# Fitting an antibody to an acidic patch on a PadR-family protein

How does an antibody grip a surface crowded with charged side chains? The site on this target, a transcription regulator PadR N-terminal domain-containing protein, spans a helix and an adjoining loop. Glutamates and an aspartate cluster at one end, while lysines and an arginine surround a small nonpolar patch at the other. A binder has to compensate for the water it displaces from these charges while also matching the shape beneath them.

Target sequence: MTEAGPLHDLTAFQRDLLVVTAKNDGAKGLRLKAELEDLYGEEVNHGRLYPNLDTLVQKGLISKSERDKRTNEYRVTARGRRELSHHIRWLIAADDEVEA

Starting antibody variable domains: VH: QVQLTESGPGLVAPSQSLSITCTVSGFPRIIFAVHWVRQPPGKGLEWLVVIDIEGNTNYNSALKSRLSISKDNSKSQVFLKMNSLQTDDTAMYYCARLVGKQYWGQGTTLTVSS VL: DIELTQSPATLSVTPGDSVSLSCRASQSIDKYVHWYQQKSHESPRLLIKYADILESGIPSRFSGSGSGTDFTLSINSVETEDFGMYFCQQVYSYPHTFGGGTKLEIK

Computed backbone of the complex, before any changes:
């Protein structure tokens, strides 16, 4: 079976950010920052977070919309969901080969 | 379940040095930033220092000349050292994960008294 | 260093009252403030992160608001287990200073 999509061109941080966005559909950037910090146990600063959100938007994996005057909401696109699902299946297939 | 446990000398004379150990359990290695916070009896919280996963540090500016922090990943331990102790260094000392989901140790009491 | 001023120093209330606790920063810190509860002989407990995000497992009667320099922790209908100390902490820049605290006590 053919392996999926443009996730091979994402950094580890961008993959994690895509997952966190999928788990928190419609979240503000500061919510996504907090969720990533739960995962990492270290600060995710503004200068790392927002350029990577913009990259995911530019790649068509998430969308950005205005919630109010100065606040954006982020959602995973249909393409983003398909490519994330392909990546998850690829990871699951590898699980049988990893010594636990 | 991550647990942090502080251990220290309890009572120390003025002008001596403090060494407190934070032992991290529930994980085979330390994969989060570790902070130290102290609280004098009946008073507020004072942030002291952080050491991140890569070993980079930031110190409380007022105490920087007397503080150092280090870690030993093989023992899952973080070490806080403070020189030139004075009576107003008497406090409860906590180690904690403060970024993301928080985990605090129970604290260890340091008394600086002659 | 960024200073945080909490007020009032002490707040005496009856269970069931709704209260607001203030934290004012010496400079703009955006929404980079956390709120903690600390009961006697216990470690601090995180309640609110980034001004208004409720921490998982914290009762919904707690809420936070504010941006810039003025921040508020609100408790809707205080319960007996809510009495204790409350601290704010700025996480905008190192050192991550704490406020002096507000004591919430039974009237």

All structures and outcomes here are computational predictions, not measurements, with each change judged by scoring the interface of a predicted complex. Residues are numbered sequentially along each chain, without an antibody numbering scheme. Each variant is compared with the parent sequence, meaning the best design up to that point.

## Heavy-chain Val99→His

Heavy-chain Val99, in CDR-H3, rests against the target's Glu37, Gly41 and Glu42. With histidine here, the variant scores level with the parent sequence and is not kept.

The ring lies against target Glu42 and Glu43, and a salt bridge between light-chain Lys49 and target Asp38 disappears. The new contact may offset those lost.

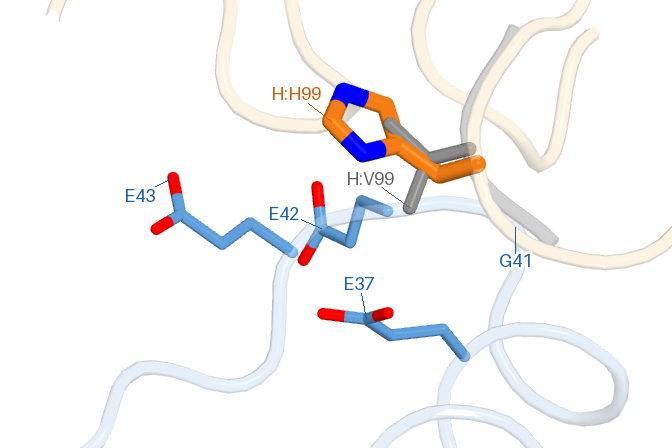
Heavy-chain Val99→His, with the old side chain in gray, the new one in orange, and target Glu37, Gly41, Glu42 and Glu43 in blue. Each close-up shows one of several predicted models, with close polar atoms joined by dashes; a bond that most other predictions lack is treated as absent in the text.

## Heavy-chain Asp52→Asn and light-chain Lys49→Arg

Heavy-chain Asp52, in CDR-H2, holds its negative charge close to target Glu42. Light-chain Lys49, a framework residue, touches target Ala34 and forms a salt bridge with Asp38. Changed together, they come out ahead in the prediction, and both changes enter the parent sequence.

Asn52 only grazes Glu42, while Arg49 keeps the salt bridge and adds a hydrogen bond to the Ala34 backbone. Reduced repulsion and the added bond are both plausible causes, and this variant cannot separate them.

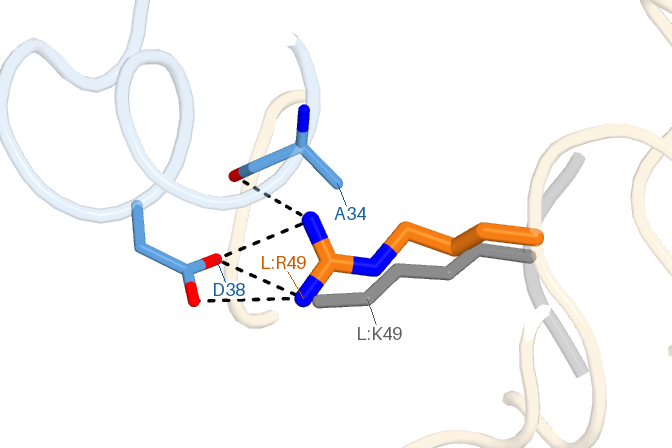
Light-chain Lys49→Arg beside target Ala34 and Asp38.

## Heavy-chain Gly100→Arg and light-chain Tyr50→Asn

Heavy-chain Gly100, in CDR-H3, just reaches target Glu37 and Asp38. Light-chain Tyr50, in CDR-L2, lies across target Leu30, Lys33 and Ala34 and hydrogen-bonds to Lys33 and Glu37. The variant ranks far worse and is dropped.

The model cannot place this antibody reliably, so its contacts are unknown. Asparagine probably cannot cover the surface that tyrosine does, and arginine may not fit where glycine sits.

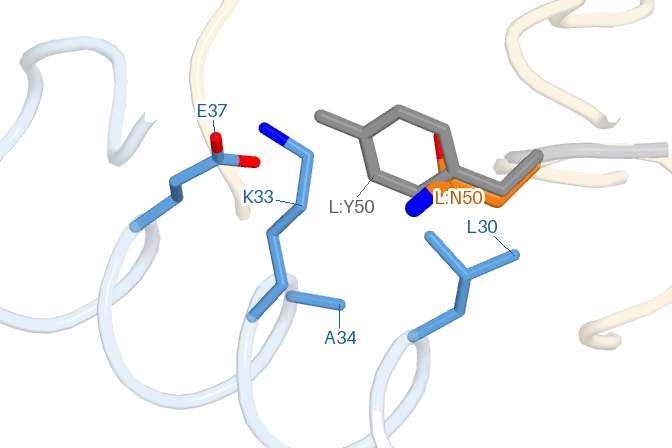
Light-chain Tyr50→Asn, overlaid on the parent's pose, with target Leu30, Lys33, Ala34 and Glu37.

## Light-chain Tyr32→Leu

In CDR-L1, light-chain Tyr32 leans on target Lys33. Computed binding goes down sharply with leucine, so tyrosine stays.

The antibody adopts a different pose, in which Leu32 meets target Leu30. An aromatic face suits the long lysine side chain, and that pairing may help set the antibody's orientation.

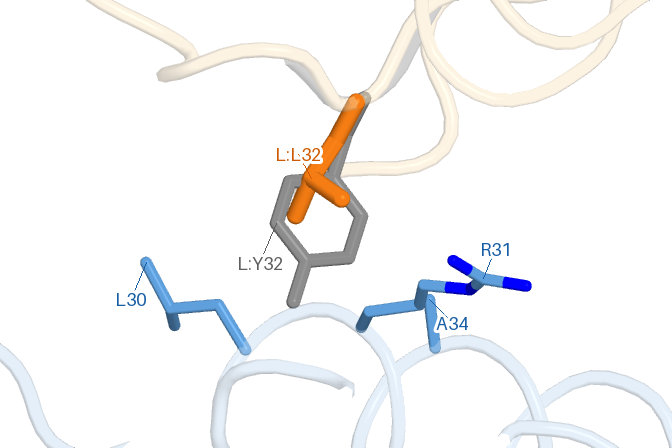
Light-chain Tyr32→Leu, with the parent overlaid on the variant's pose, near target Leu30, Arg31 and Ala34.

## Heavy-chain Lys101→Glu

Heavy-chain Lys101, in CDR-H3, hydrogen-bonds through its backbone to target Asp38. Reversing its charge leaves the ranking essentially unchanged, and the parent sequence retains lysine.

Glu101 makes the same bond. Because the main chain supplies the contact, the side chain probably matters little.

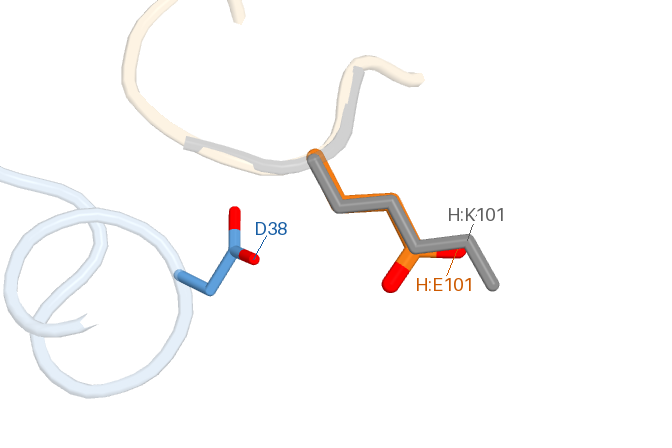
Heavy-chain Lys101→Glu next to target Asp38.

## Light-chain Ile53→Leu

Light-chain Ile53, in CDR-L2, sits against target Leu30 and Arg31. Its isomer leucine is predicted to stabilize the complex, and the change is carried forward.

Leu53 touches the same residues, so the contacts alone do not explain the gain. Moving the branch point away from the backbone may allow a closer fit.

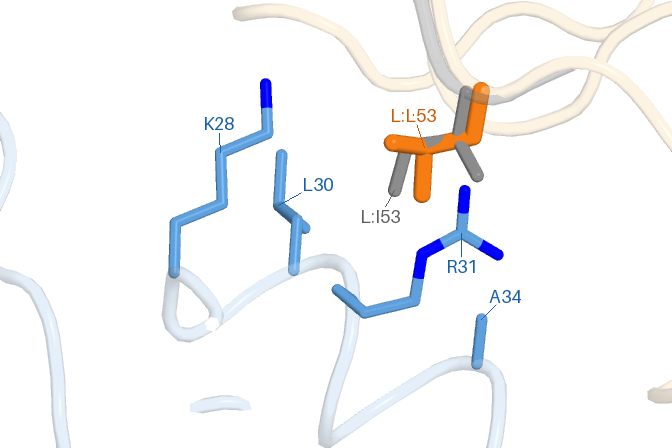
Light-chain Ile53→Leu among target Lys28, Leu30, Arg31 and Ala34.

## Light-chain Tyr50→Arg

Light-chain Tyr50 covers target Leu30, Lys33 and Ala34, with hydrogen bonds to Lys33 and Glu37. The arginine variant scores far below the parent sequence and is set aside.

No dependable pose emerges. Arginine could in principle pair with Glu37, but it would also bring positive charge toward Lys33 and remove the aromatic ring. This isolated change suggests that the interface relies heavily on the tyrosine.

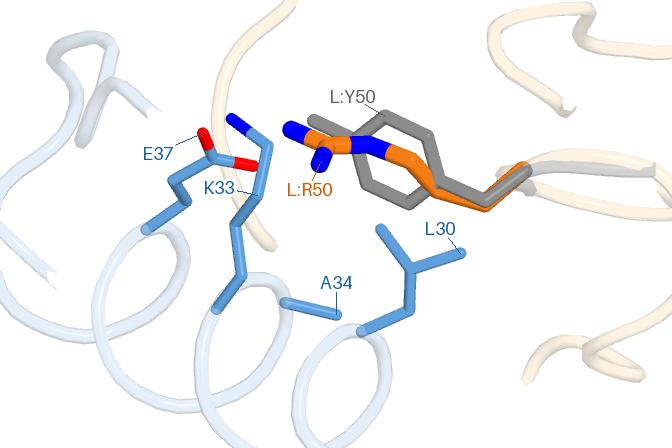
Light-chain Tyr50→Arg, superimposed on the parent's pose, with target Leu30, Lys33, Ala34 and Glu37.

## Heavy-chain Phe32→His and Gly100→Val

Heavy-chain Phe32, in CDR-H1, presses on target Gly41, while heavy-chain Gly100 brushes target Glu37 and Asp38. The double change comes out far behind in the prediction, and neither part is kept.

The modelled pose is too uncertain to interpret. A smaller, more polar ring may cover Gly41 poorly, or valine may crowd CDR-H3 or restrict its backbone.

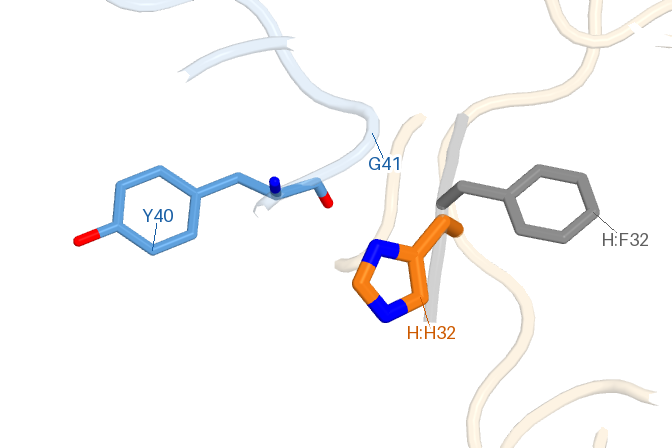
Heavy-chain Phe32→His, overlaid on the parent's pose, beside target Tyr40 and Gly41.

## Light-chain Leu54→Glu

Light-chain Leu54, in CDR-L2, makes only glancing contact with target Arg31. Computed binding holds steady with glutamate, and the change is not adopted.

Glu54 likewise skims Arg31, without forming a salt bridge. Opposite charges seem to offer little when they are not positioned to pair.

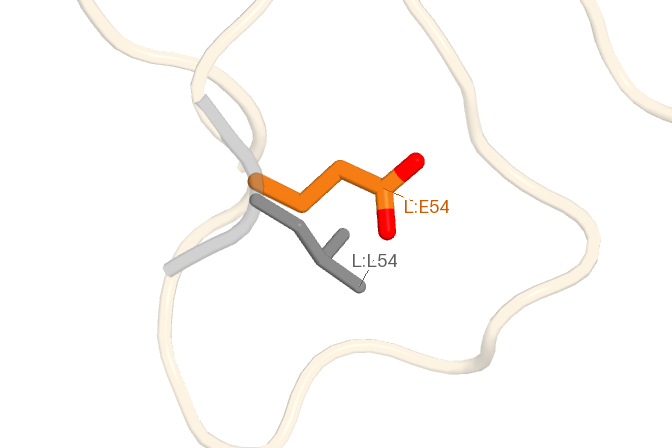
Light-chain Leu54→Glu, with no target residue near enough to be drawn.

## Heavy-chain Asn52→Leu and light-chain Tyr50→Arg

In the current parent sequence, heavy-chain Asn52 rests on target Glu42, and light-chain Tyr50 engages target Leu30, Lys33, Ala34 and Glu37. Replacing both is predicted to destabilize the complex greatly, so both stay.

The model settles on no trustworthy arrangement. Tyr50→Arg has a similar effect alone and could account for the loss, which leaves the effect of Leu52 unknown.

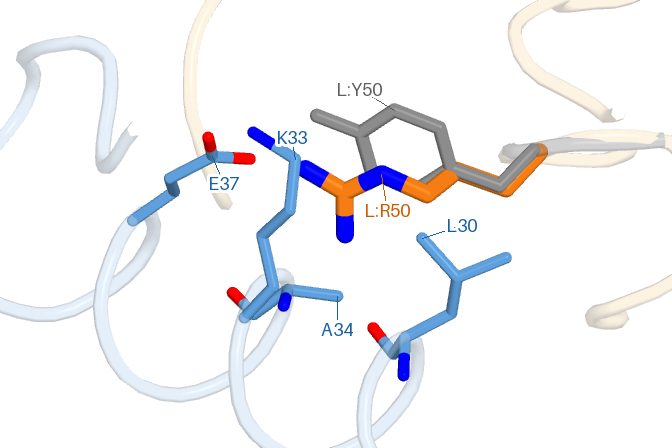
Light-chain Tyr50→Arg in the double variant, placed on the parent's pose, with target Leu30, Lys33, Ala34 and Glu37.

## Heavy-chain Val99→Lys

Heavy-chain Val99 contacts target Glu37, Gly41 and Glu42, and lysine brings a positive charge to this acidic stretch. The variant ranks far worse and is discarded.

Lys99 lies along target Glu42 and Glu43 with no salt bridge. Histidine makes the same contacts without a penalty, albeit in an earlier parent sequence, so contacts do not explain the difference. One possibility is that lysine's charge loses water without gaining a partner.

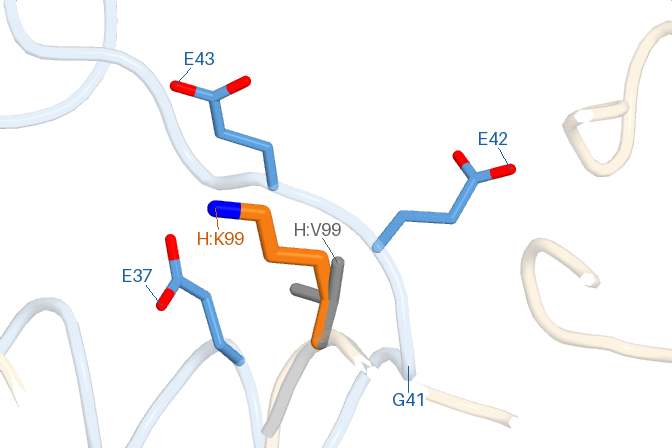
Heavy-chain Val99→Lys with target Glu37, Gly41, Glu42 and Glu43.

## Light-chain Arg49→Glu

Light-chain Arg49 bonds to the backbone of target Ala34 and forms a salt bridge with Asp38. With glutamate, computed binding goes down steeply, and arginine is retained.

Both interactions vanish, Glu49 scarcely reaches Ala34, and the pose shifts. A carboxylate cannot donate those hydrogen bonds and is probably repelled by Asp38.

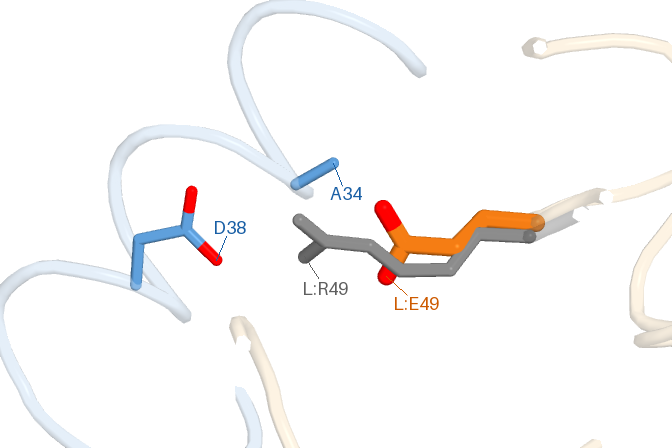
Light-chain Arg49→Glu near target Ala34 and Asp38.

## Heavy-chain Val99→Ala and light-chain Tyr50→Phe

Both changes trim a side chain. Heavy-chain Val99 touches target Glu37, Gly41 and Glu42, and light-chain Tyr50 lies on the target helix, hydrogen-bonding to Lys33 and Glu37. The variant scores below the parent sequence and is not kept.

Phe50 still covers target Leu30, Lys33 and Ala34 but lacks the hydrogen bonds, and Ala99 reaches only Glu42. Either loss could be responsible, apparently outweighing any relief from heavy-chain Glu54 no longer sitting near target Glu42.

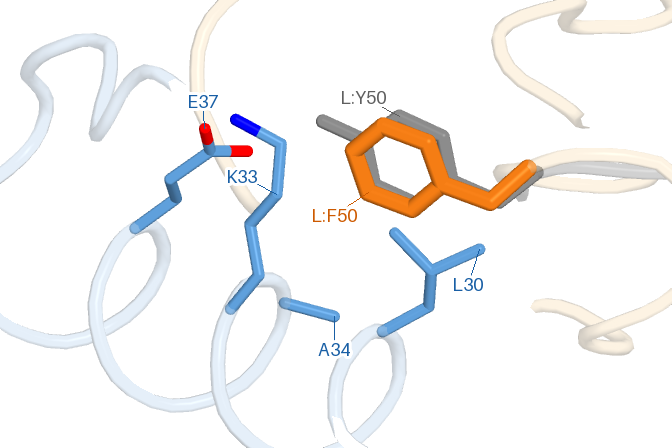
Light-chain Tyr50→Phe against target Leu30, Lys33, Ala34 and Glu37.

## Light-chain Tyr94→Asn

Light-chain Tyr94, in CDR-L3, lightly touches target Glu43. The asparagine variant ranks about even with the parent sequence, which stays as it is.

Asn94 has no consistent contact with the target, suggesting that this peripheral tyrosine contributes little.

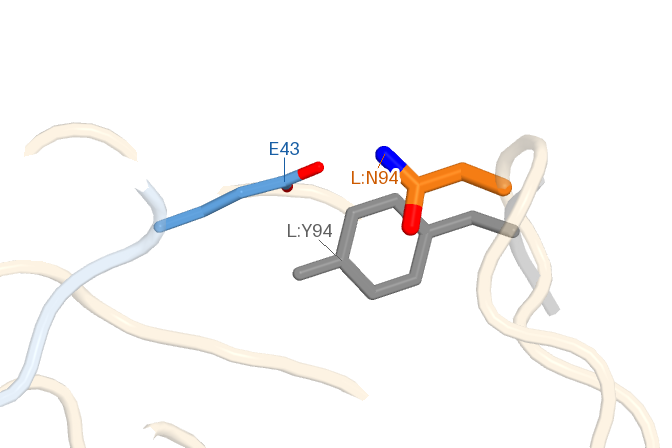
Light-chain Tyr94→Asn and target Glu43.

## Heavy-chain Val99→Ile and light-chain Arg49→Lys

Heavy-chain Val99 sits against target Glu37, Gly41 and Glu42, while light-chain Arg49 holds target Asp38 and the Ala34 backbone. This pair of changes comes out behind in the prediction and is dropped.

Ile99 keeps valine's contacts. Lys49 keeps the salt bridge but loses the backbone hydrogen bond. That loss is a plausible cause, although isoleucine's extra bulk cannot be excluded.

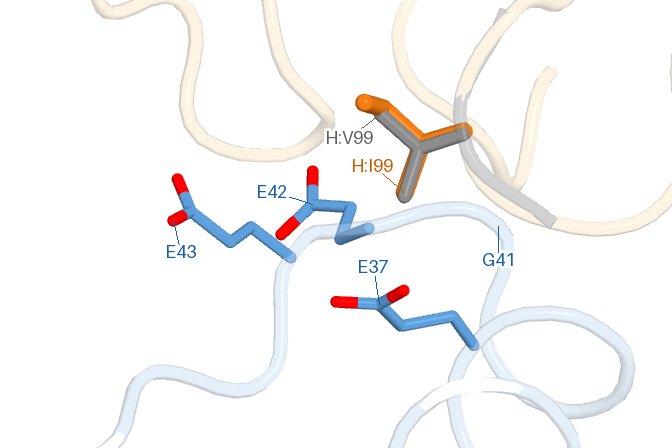
Heavy-chain Val99→Ile beside target Glu37, Gly41, Glu42 and Glu43.

## The resulting design

The best design carries heavy-chain Asp52→Asn with light-chain Lys49→Arg and Ile53→Leu. It ranks far better than the starting antibody, though confidence in its predicted interface is only moderate.

Final sequence: VH: QVQLTESGPGLVAPSQSLSITCTVSGFPRIIFAVHWVRQPPGKGLEWLVVINIEGNTNYNSALKSRLSISKDNSKSQVFLKMNSLQTDDTAMYYCARLVGKQYWGQGTTLTVSS VL: DIELTQSPATLSVTPGDSVSLSCRASQSIDKYVHWYQQKSHESPRLLIRYADLLESGIPSRFSGSGSGTDFTLSINSVETEDFGMYFCQQVYSYPHTFGGGTKLEIK

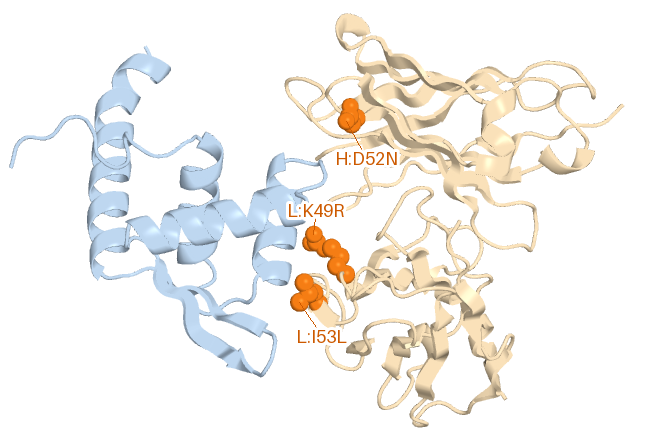
The whole final complex, with the target in pale blue, the antibody in pale orange, and side chains that differ from the start as orange spheres.

## What this target wants from a binder

Along the target helix, the predictions favor tyrosine at light-chain positions 32 and 50, the latter offering both a ring for packing and a hydroxyl for hydrogen bonds. They prefer leucine to isoleucine at light-chain 53. At light-chain 49 they favor a positive charge facing target Asp38, probably arginine, which also reaches the helix backbone.

Around the acidic loop, the modelled heavy chain uses its own backbone: Ala33, Ile53 and Lys101 bond to target Gly41, Glu42 and Asp38, respectively. Heavy-chain Arg97 also bonds to the backbone of target Glu37 and Asp38. Compact valine suits heavy-chain 99, with histidine tolerated. Neutral Asn52, aromatic Phe32 and small Gly100 also appear favored in the heavy chain, though each is tested only alongside another change.

The predictions argue against stripping the rings from light-chain 32 or 50, placing an acid at light-chain 49, or putting lysine at heavy-chain 99. Even on this acidic surface, positive charge appears to help only where it can reach a specific partner.